# Nanobody replacements against a YhbY family RNA-binding protein

The target, a YhbY family RNA-binding protein from a Tissierellia bacterium: MISGKDRSYLKGLAHNLQPLLHIGKNGLSESFYAEADKILDDHELVKFAILDAADLKAKPTANQVAEALEAEFIQAVGKKFVLYRRSRTLSAADRIRLP

The starting binder, a 118-residue nanobody (VHH): QVQLQESGGGLVQAGGSLRLSCAASGTISRFFLMGWYRQAPGKERELVAGIFRGGATIYADSVKSRFTISRDNAKNTVYLQMNSLKPEDTAVYYCAARVSLRDDYDYWGQGTQVTVSS

Backbone model:
Amino acid sequence: MISGKDRSYLKGLAHNLQPLLHIGKNGLSESFYAEADKILDDHELVKFAILDAADLKAKPTANQVAEALEAEFIQAVGKKFVLYRRSRTLSAADRIRLP
Amino acid sequence: QVQLQESGGGLVQAGGSLRLSCAASGTISRFFLMGWYRQAPGKERELVAGIFRGGATIYADSVKSRFTISRDNAKNTVYLQMNSLKPEDTAVYYCAARVSLRDDYDYWGQGTQVTVSS
Repeated sequence: MISGKDRSYLKGLAHNLQPLLHIGKNGLSESFYAEADKILDDHELVKFAILDAADLKAKPTANQVAEALEAEFIQAVGKKFVLYRRSRTLSAADRIRLP
Repeated sequence: QVQLQESGGGLVQAGGSLRLSCAASGTISRFFLMGWYRQAPGKERELVAGIFRGGATIYADSVKSRFTISRDNAKNTVYLQMNSLKPEDTAVYYCAARVSLRDDYDYWGQGTQVTVSS
């Protein structure tokens, strides 16, 4: 669980992120969850984009994905959302340092 | 090691219901994801339903709203309630469990046959 200060810091970092994952017509499939889990472990702070074909709303989708992957919800804006999860595979030098 | 044993399969007419159980020989609360897969003859094994450690669920589109996965950690058992069964649901159903999404599934049951007649 991250603090409100940590969440605000991560929101700032997320401003310049490009989406690393897109959610399309297949929605929240097992393959999506496996890919999202790996990318969260590689990058810790990840922006997702929901394509129109998915017919999904950002905040409910973000909460569902965060609950499933044991990640922190950071923000949802438009059809994009950002999650954070401390990596179990990155070295301390490569992990995001929280204030 | 954990062993998974399915039960509750059988022959049922279309529109009917079955409840599958997957009893584990050990503690299931440590598995990141447990679920049900099915395989019909000549087809690849596919996810039917899964339940994450935190309680979130995932369903194949073809079974959404008809099937419900649930878990009882005290009994080390996962259930699949299957309603409104269709002939295309005919398959061998397998229980599976994994500690991580990064690795292959750690444990599989031997499977239970579900046959839905028209």

The target site includes helix residues Glu30, Tyr33, Ala34, Asp37, Asp41, Gln64, Glu67, Ala68 and Leu69, and loop residues Leu28, Ser29, Glu70 and Thr89. It mixes acidic side chains with nonpolar surface. Numbering is sequential along each chain and follows no antibody scheme.

All structures and binding outcomes here are computed predictions, not measurements. Each candidate is made from, and compared with, the working design, meaning the best one so far. Replacements are always in the binder.

## p.Arg53Lys

Q: What happens when lysine replaces arginine at this CDR2 position?

A: The replacement is expected to hurt greatly and is dropped. Arg53 forms a salt bridge with target Glu70, whereas the lysine candidate has no reliable placement on the target. Both residues are positive, so arginine's reach and its broad, hydrogen-bonding tip may matter beyond charge.

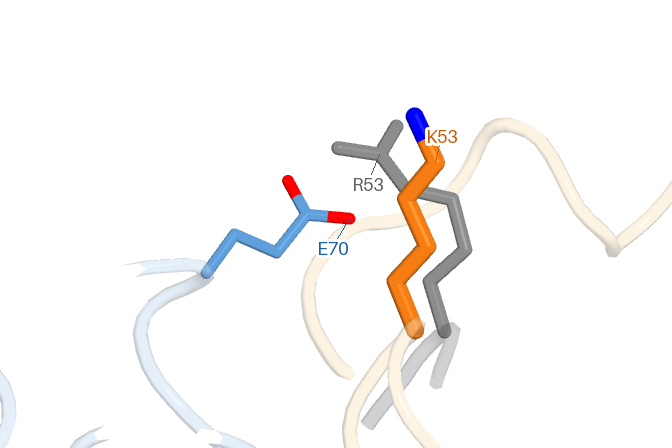
The p.Arg53Lys replacement near Glu70, with the old side chain gray, the new one orange and target residues blue. In every panel, a dashed line is a polar contact in that particular model; the discussion ignores those that don't recur across predictions.

## p.Tyr105Val

Q: How does valine compare with tyrosine here in CDR3?

A: It is expected to help, and Val105 joins the working design. Tyr105 hydrogen-bonds to target Glu30, while valine makes no lasting contact with the target. Glu30 still has binder Tyr37 and Arg98 as partners, which may make the lost bond dispensable, but the contacts do not explain the gain.

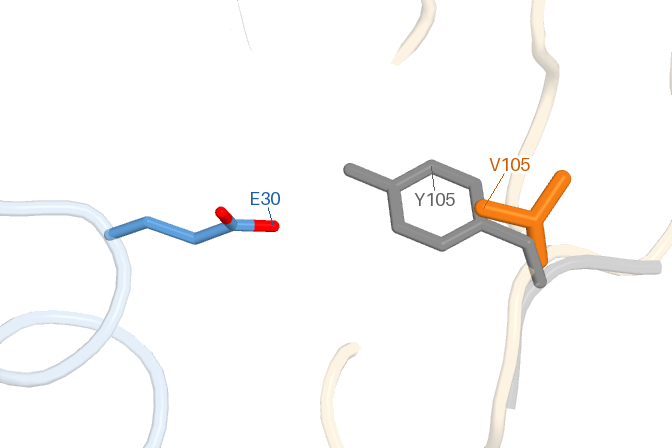
The p.Tyr105Val replacement, shown with target Glu30.

## p.Leu101Tyr

Q: What does an aromatic side chain do at position 101 of CDR3?

A: It is expected to hurt badly, so leucine stays. Leu101 rests against target Tyr33, Ala34 and Asp37. With tyrosine, the prediction finds no convincing binding position. A longer, rigid ring may fit poorly against this helix face.

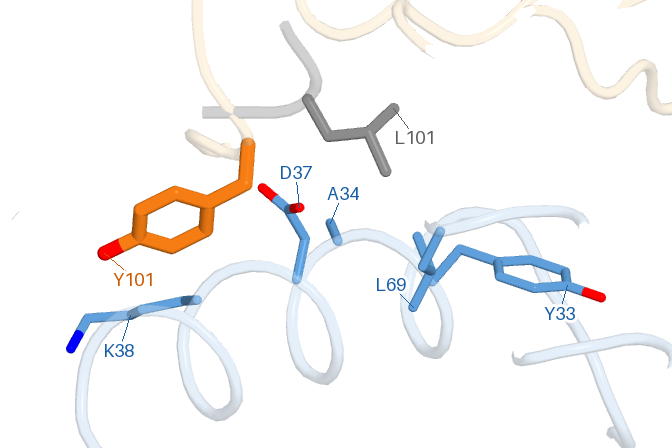
The p.Leu101Tyr replacement with target Tyr33, Ala34, Asp37, Lys38 and Leu69.

## p.Ala56Tyr

Q: What follows from exchanging this CDR2 alanine for tyrosine?

A: This candidate is expected to hurt binding severely and is set aside. Ala56 lies against target Glu67 and Ala68, but with tyrosine the complex cannot be modelled confidently. Alanine's short side chain implies a close approach, probably with too little room for a ring.

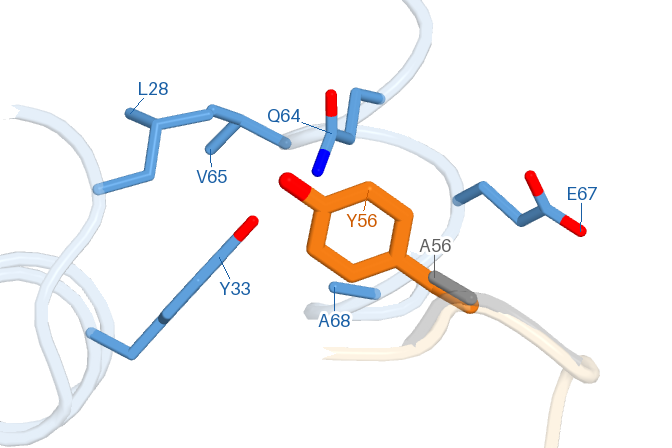
The p.Ala56Tyr variant laid onto the earlier design's pose, near target Gln64, Glu67 and Ala68.

## p.Phe32His and p.Ala56Val

Q: How do histidine in CDR1 and valine in CDR2 fare together?

A: The pair is expected to help, and both enter the working design. Phe32 touches target Leu69 and Glu70. His32 keeps the Leu69 contact and uses its polar ring to hydrogen-bond to the backbone of target Ala68. Val56 retains alanine's contacts with target Glu67 and Ala68 and also reaches Gln64.

Elsewhere, binder Ile58 loses target Ser29, and binder Leu101 loses target Ala34. The new bond or the fuller packing could outweigh these losses, but neither replacement can be credited separately.

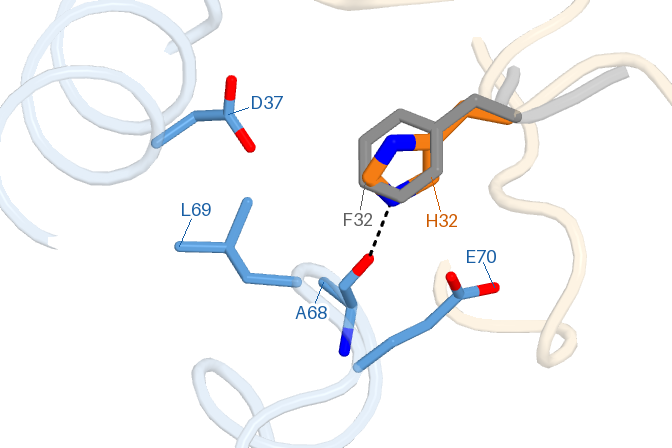
The p.Phe32His replacement with target Asp37, Ala68, Leu69 and Glu70.

## p.Gly54Arg

Q: What is the effect of arginine in place of this CDR2 glycine?

A: Arginine is expected to help and is carried forward. Gly54 only grazes target Glu67, whereas Arg54 lies along both Glu67 and Glu70. Binder Ile58 also regains target Ser29. No new salt bridge appears, so the benefit may come from added contact and a positive charge near acidic residues.

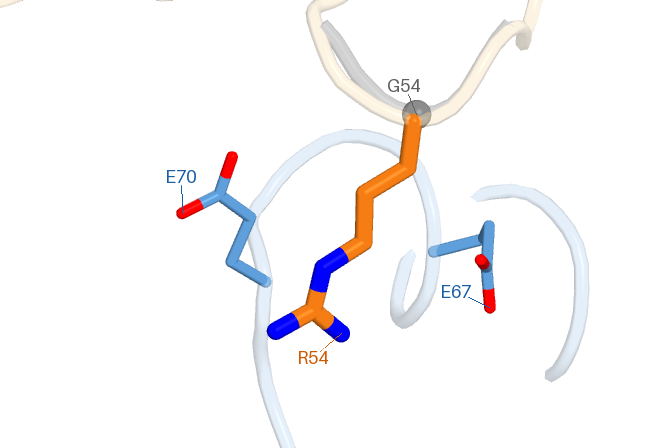
The p.Gly54Arg replacement beside target Glu67 and Glu70.

## p.Phe52Asp

Q: How does the binder respond to aspartate at position 52 of CDR2?

A: The change is expected to hurt greatly, and phenylalanine remains. Phe52 nestles against target Tyr33 and Ala68, while the aspartate candidate has no dependable docked arrangement. Removing a nonpolar ring and bringing negative charge to an acidic site are both plausible causes.

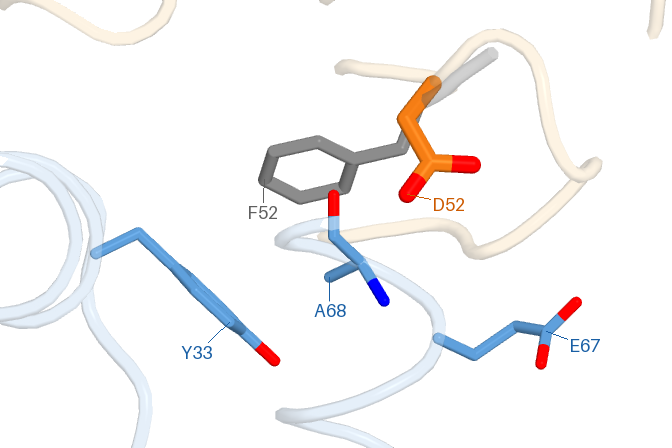
The p.Phe52Asp variant laid onto the earlier design's pose, with target Tyr33, Glu67 and Ala68.

## p.Phe52Trp

Q: And with tryptophan at the same position?

A: Tryptophan is also expected to hurt badly and is not kept. Phenylalanine's contacts with target Tyr33 and Ala68 give way to an uncertain placement of the whole binder. Being aromatic seems insufficient, perhaps because the double ring is too large.

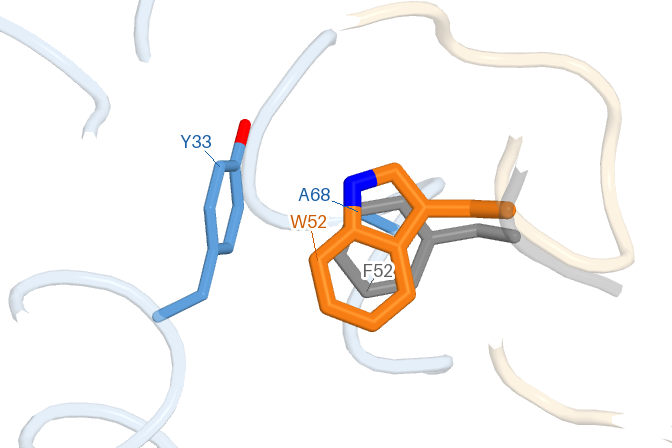
The p.Phe52Trp replacement with target Tyr33 and Ala68.

## p.Arg53Lys and p.Val56Trp

Q: What do these two CDR2 replacements do in combination?

A: Together they are expected to hurt severely, and both are discarded. In the working design, Arg53 pairs with target Glu70, and Val56 touches target Gln64, Glu67 and Ala68. The candidate yields no trustworthy complex. Tryptophan may crowd the helix, but Lys53 was already damaging alone, so tryptophan's share is unknown.

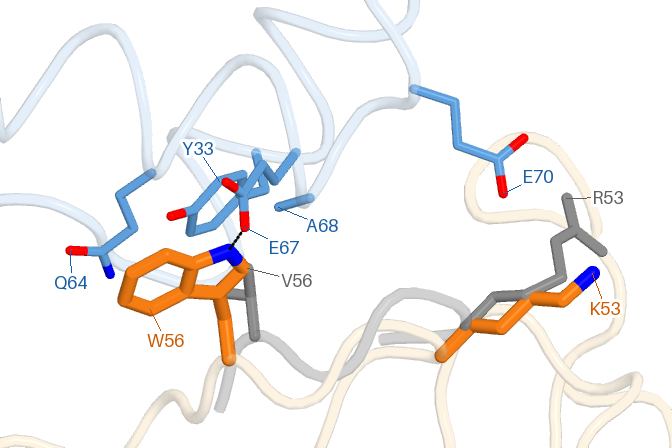
The p.Arg53Lys and p.Val56Trp replacements with target Tyr33, Gln64, Glu67, Ala68 and Glu70.

## p.Phe52Leu

Q: How does leucine do at position 52?

A: It is expected to hurt by a wide margin, so Phe52 stays. Leucine keeps the contact with target Ala68 but loses Tyr33. In CDR3, Leu101 trades target Asp37 for Tyr33, and Arg102 gains contact with target Ala34 and a salt bridge to Asp37. These additions apparently cannot make up for the missing ring.

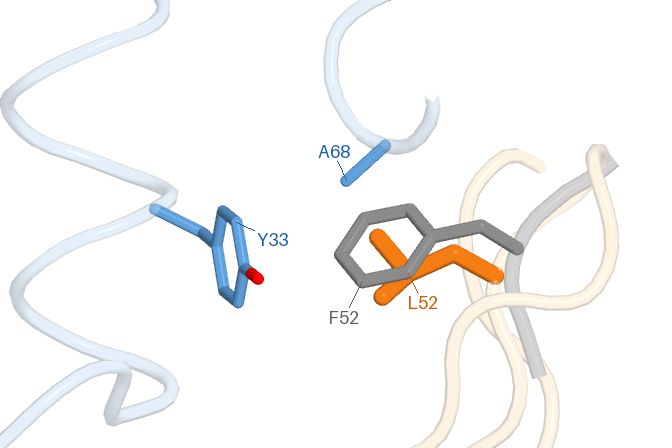
The p.Phe52Leu replacement beside target Tyr33 and Ala68.

## p.Arg102Pro

Q: What happens when proline takes this arginine's place in CDR3?

A: Predicted binding is about the same, and the working design keeps arginine. Its salt bridge with target Asp41 gives way to proline's contacts with target Asp37 and Lys38. Binder Leu101 gains target Tyr33 and Ala34, while binder Ile58 loses target Ser29. Either the bridge contributes little or the new packing offsets its loss.

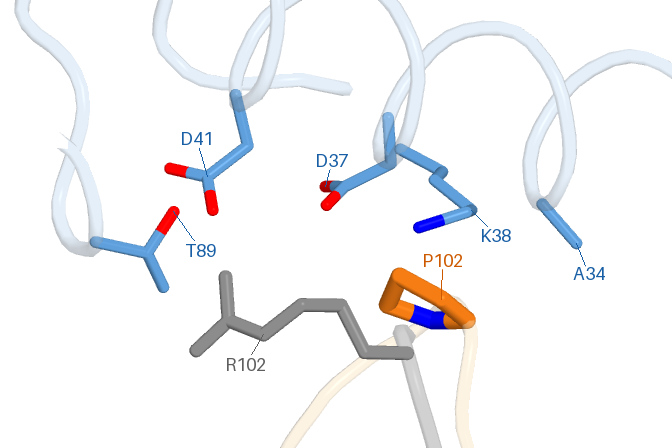
The p.Arg102Pro replacement with target Ala34, Asp37, Lys38, Asp41 and Thr89.

## p.Ile58Met

Q: How does methionine compare with isoleucine here in CDR2?

A: It is expected to make little difference and is not adopted. Ile58 touches target Ser29, Glu30 and Tyr33, and methionine keeps the latter two. Either nonpolar side chain seems adequate, with the Ser29 contact counting for little.

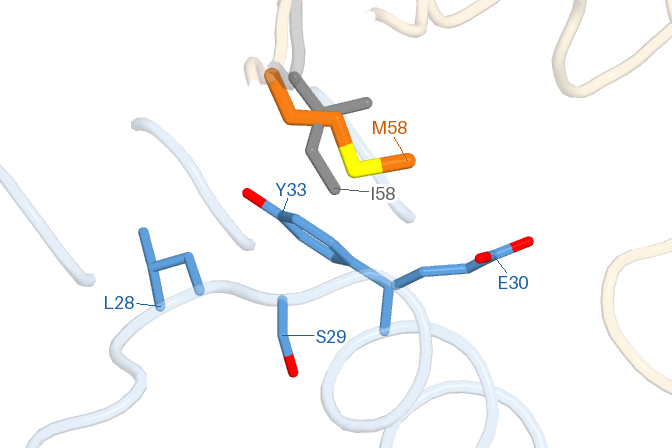
The p.Ile58Met replacement with target Leu28, Ser29, Glu30 and Tyr33.

## p.Phe52Val

Q: What does valine do at position 52?

A: This replacement is expected to hurt greatly and is dropped. Valine touches target Ala68 but not Tyr33. The binder also shifts on the target, and its Ile58 loses target Ser29 and Glu30. Taken with the other replacements here, this suggests that phenylalanine's size and flat shape help seat the binder.

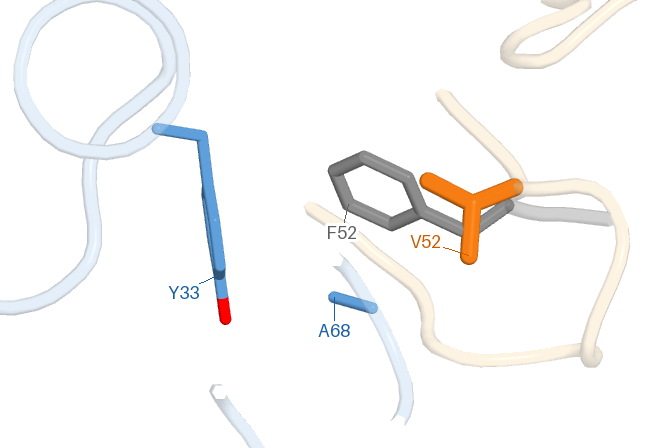
The p.Phe52Val replacement with target Tyr33 and Ala68.

## p.His32Tyr and p.Val56Gln

Q: What comes of pairing tyrosine in CDR1 with glutamine in CDR2?

A: The combination is expected to hurt badly, so His32 and Val56 remain. Tyr32 preserves the bond to target Ala68's backbone and the Leu69 contact, and adds Glu70. Gln56 touches target Gln64, Glu67 and Ala68, as valine does.

Binder Leu101 gains target Tyr33, and binder Arg102 loses its bridge to target Asp41, a loss tolerated with Pro102. The contacts therefore do not account for so large a drop, and neither replacement can be singled out.

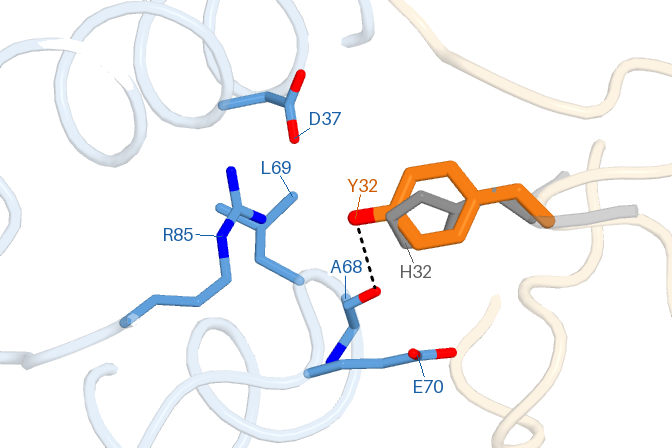
The p.His32Tyr replacement with target Asp37, Ala68, Leu69, Glu70 and Arg85.

## p.Arg98Tyr

Q: What is the result of tyrosine at position 98 of CDR3?

A: Tyrosine is expected to hurt severely, and arginine is retained. The salt bridge from Arg98 to target Glu30 becomes a hydrogen bond from a neutral side chain, and binder Ile58 loses target Ser29. Glu30 appears to favor a positive partner here.

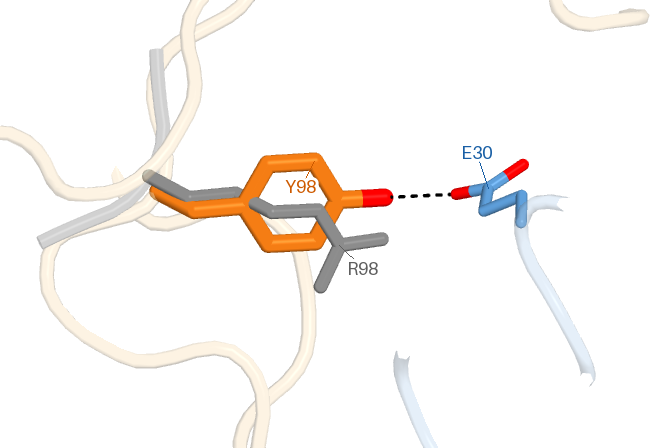
The p.Arg98Tyr replacement beside target Glu30.

## p.Arg102Lys

Q: How does lysine fare at position 102?

A: It is expected neither to help nor to hurt appreciably, and Arg102 stays. Lysine forms the same salt bridge with target Asp41. Since proline is tolerated too, this position seems much less selective than position 53.

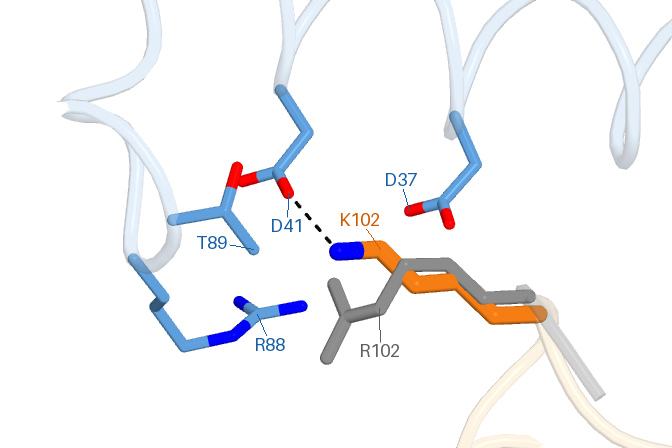
The p.Arg102Lys replacement with target Asp37, Asp41, Arg88 and Thr89.

## p.His32Ile

Q: What does isoleucine do at position 32 of CDR1?

A: Expected binding hardly changes, and histidine is kept. Ile32 gives up the bond to target Ala68's backbone and the Leu69 contact, touching Glu70 instead. Binder Ile58 loses target Ser29. Histidine's hydrogen bond therefore looks optional.

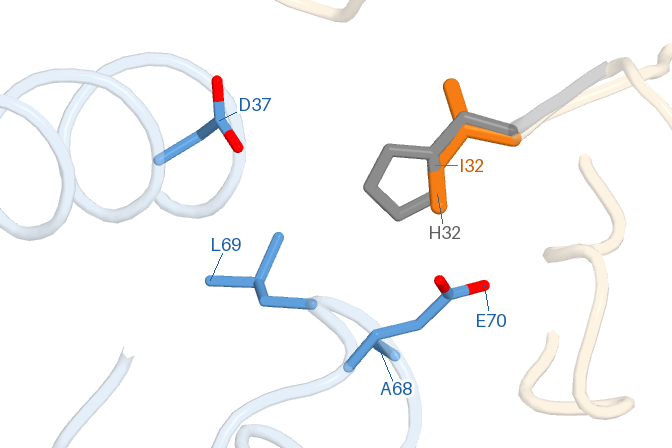
The p.His32Ile replacement with target Asp37, Ala68, Leu69 and Glu70.

## The final design

The best design overall carries p.Phe32His, p.Gly54Arg, p.Ala56Val and p.Tyr105Val. It is predicted to bind far better than the start, and its interface is modelled with confidence.

Its sequence: QVQLQESGGGLVQAGGSLRLSCAASGTISRFHLMGWYRQAPGKERELVAGIFRRGVTIYADSVKSRFTISRDNAKNTVYLQMNSLKPEDTAVYYCAARVSLRDDVDYWGQGTQVTVSS

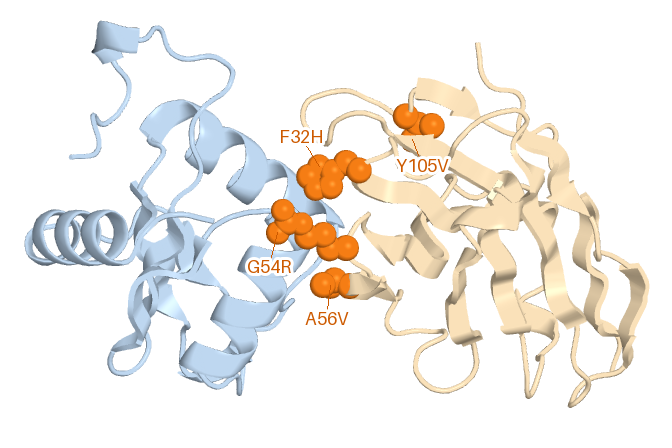
The whole final complex, with the target pale blue, the binder pale orange and side chains that differ from the start as orange spheres.

## What this target wants from a binder

The predictions favor arginines facing the target's glutamates: Arg53 bridging to Glu70, Arg98 bridging to Glu30, and Arg54 lying along Glu67 and Glu70. Binder framework residues Tyr37 and Leu47 also meet Glu30, though neither is varied here.

They also favor closely fitted nonpolar side chains. Binder Phe52, against target Tyr33 and Ala68, outperforms every alternative tried. Position 56 suits a small residue such as valine, position 101 prefers leucine to tyrosine, and position 58 accepts isoleucine or methionine.

Other binder positions allow more freedom. Histidine or isoleucine serves at 32, and arginine, lysine or proline at 102. At 105, valine is favored over tyrosine despite making no steady target contact.

The predictions argue against lysine at 53, tyrosine at 56, 98 or 101, the pairing of Tyr32 with Gln56, and aspartate, tryptophan, leucine or valine at 52.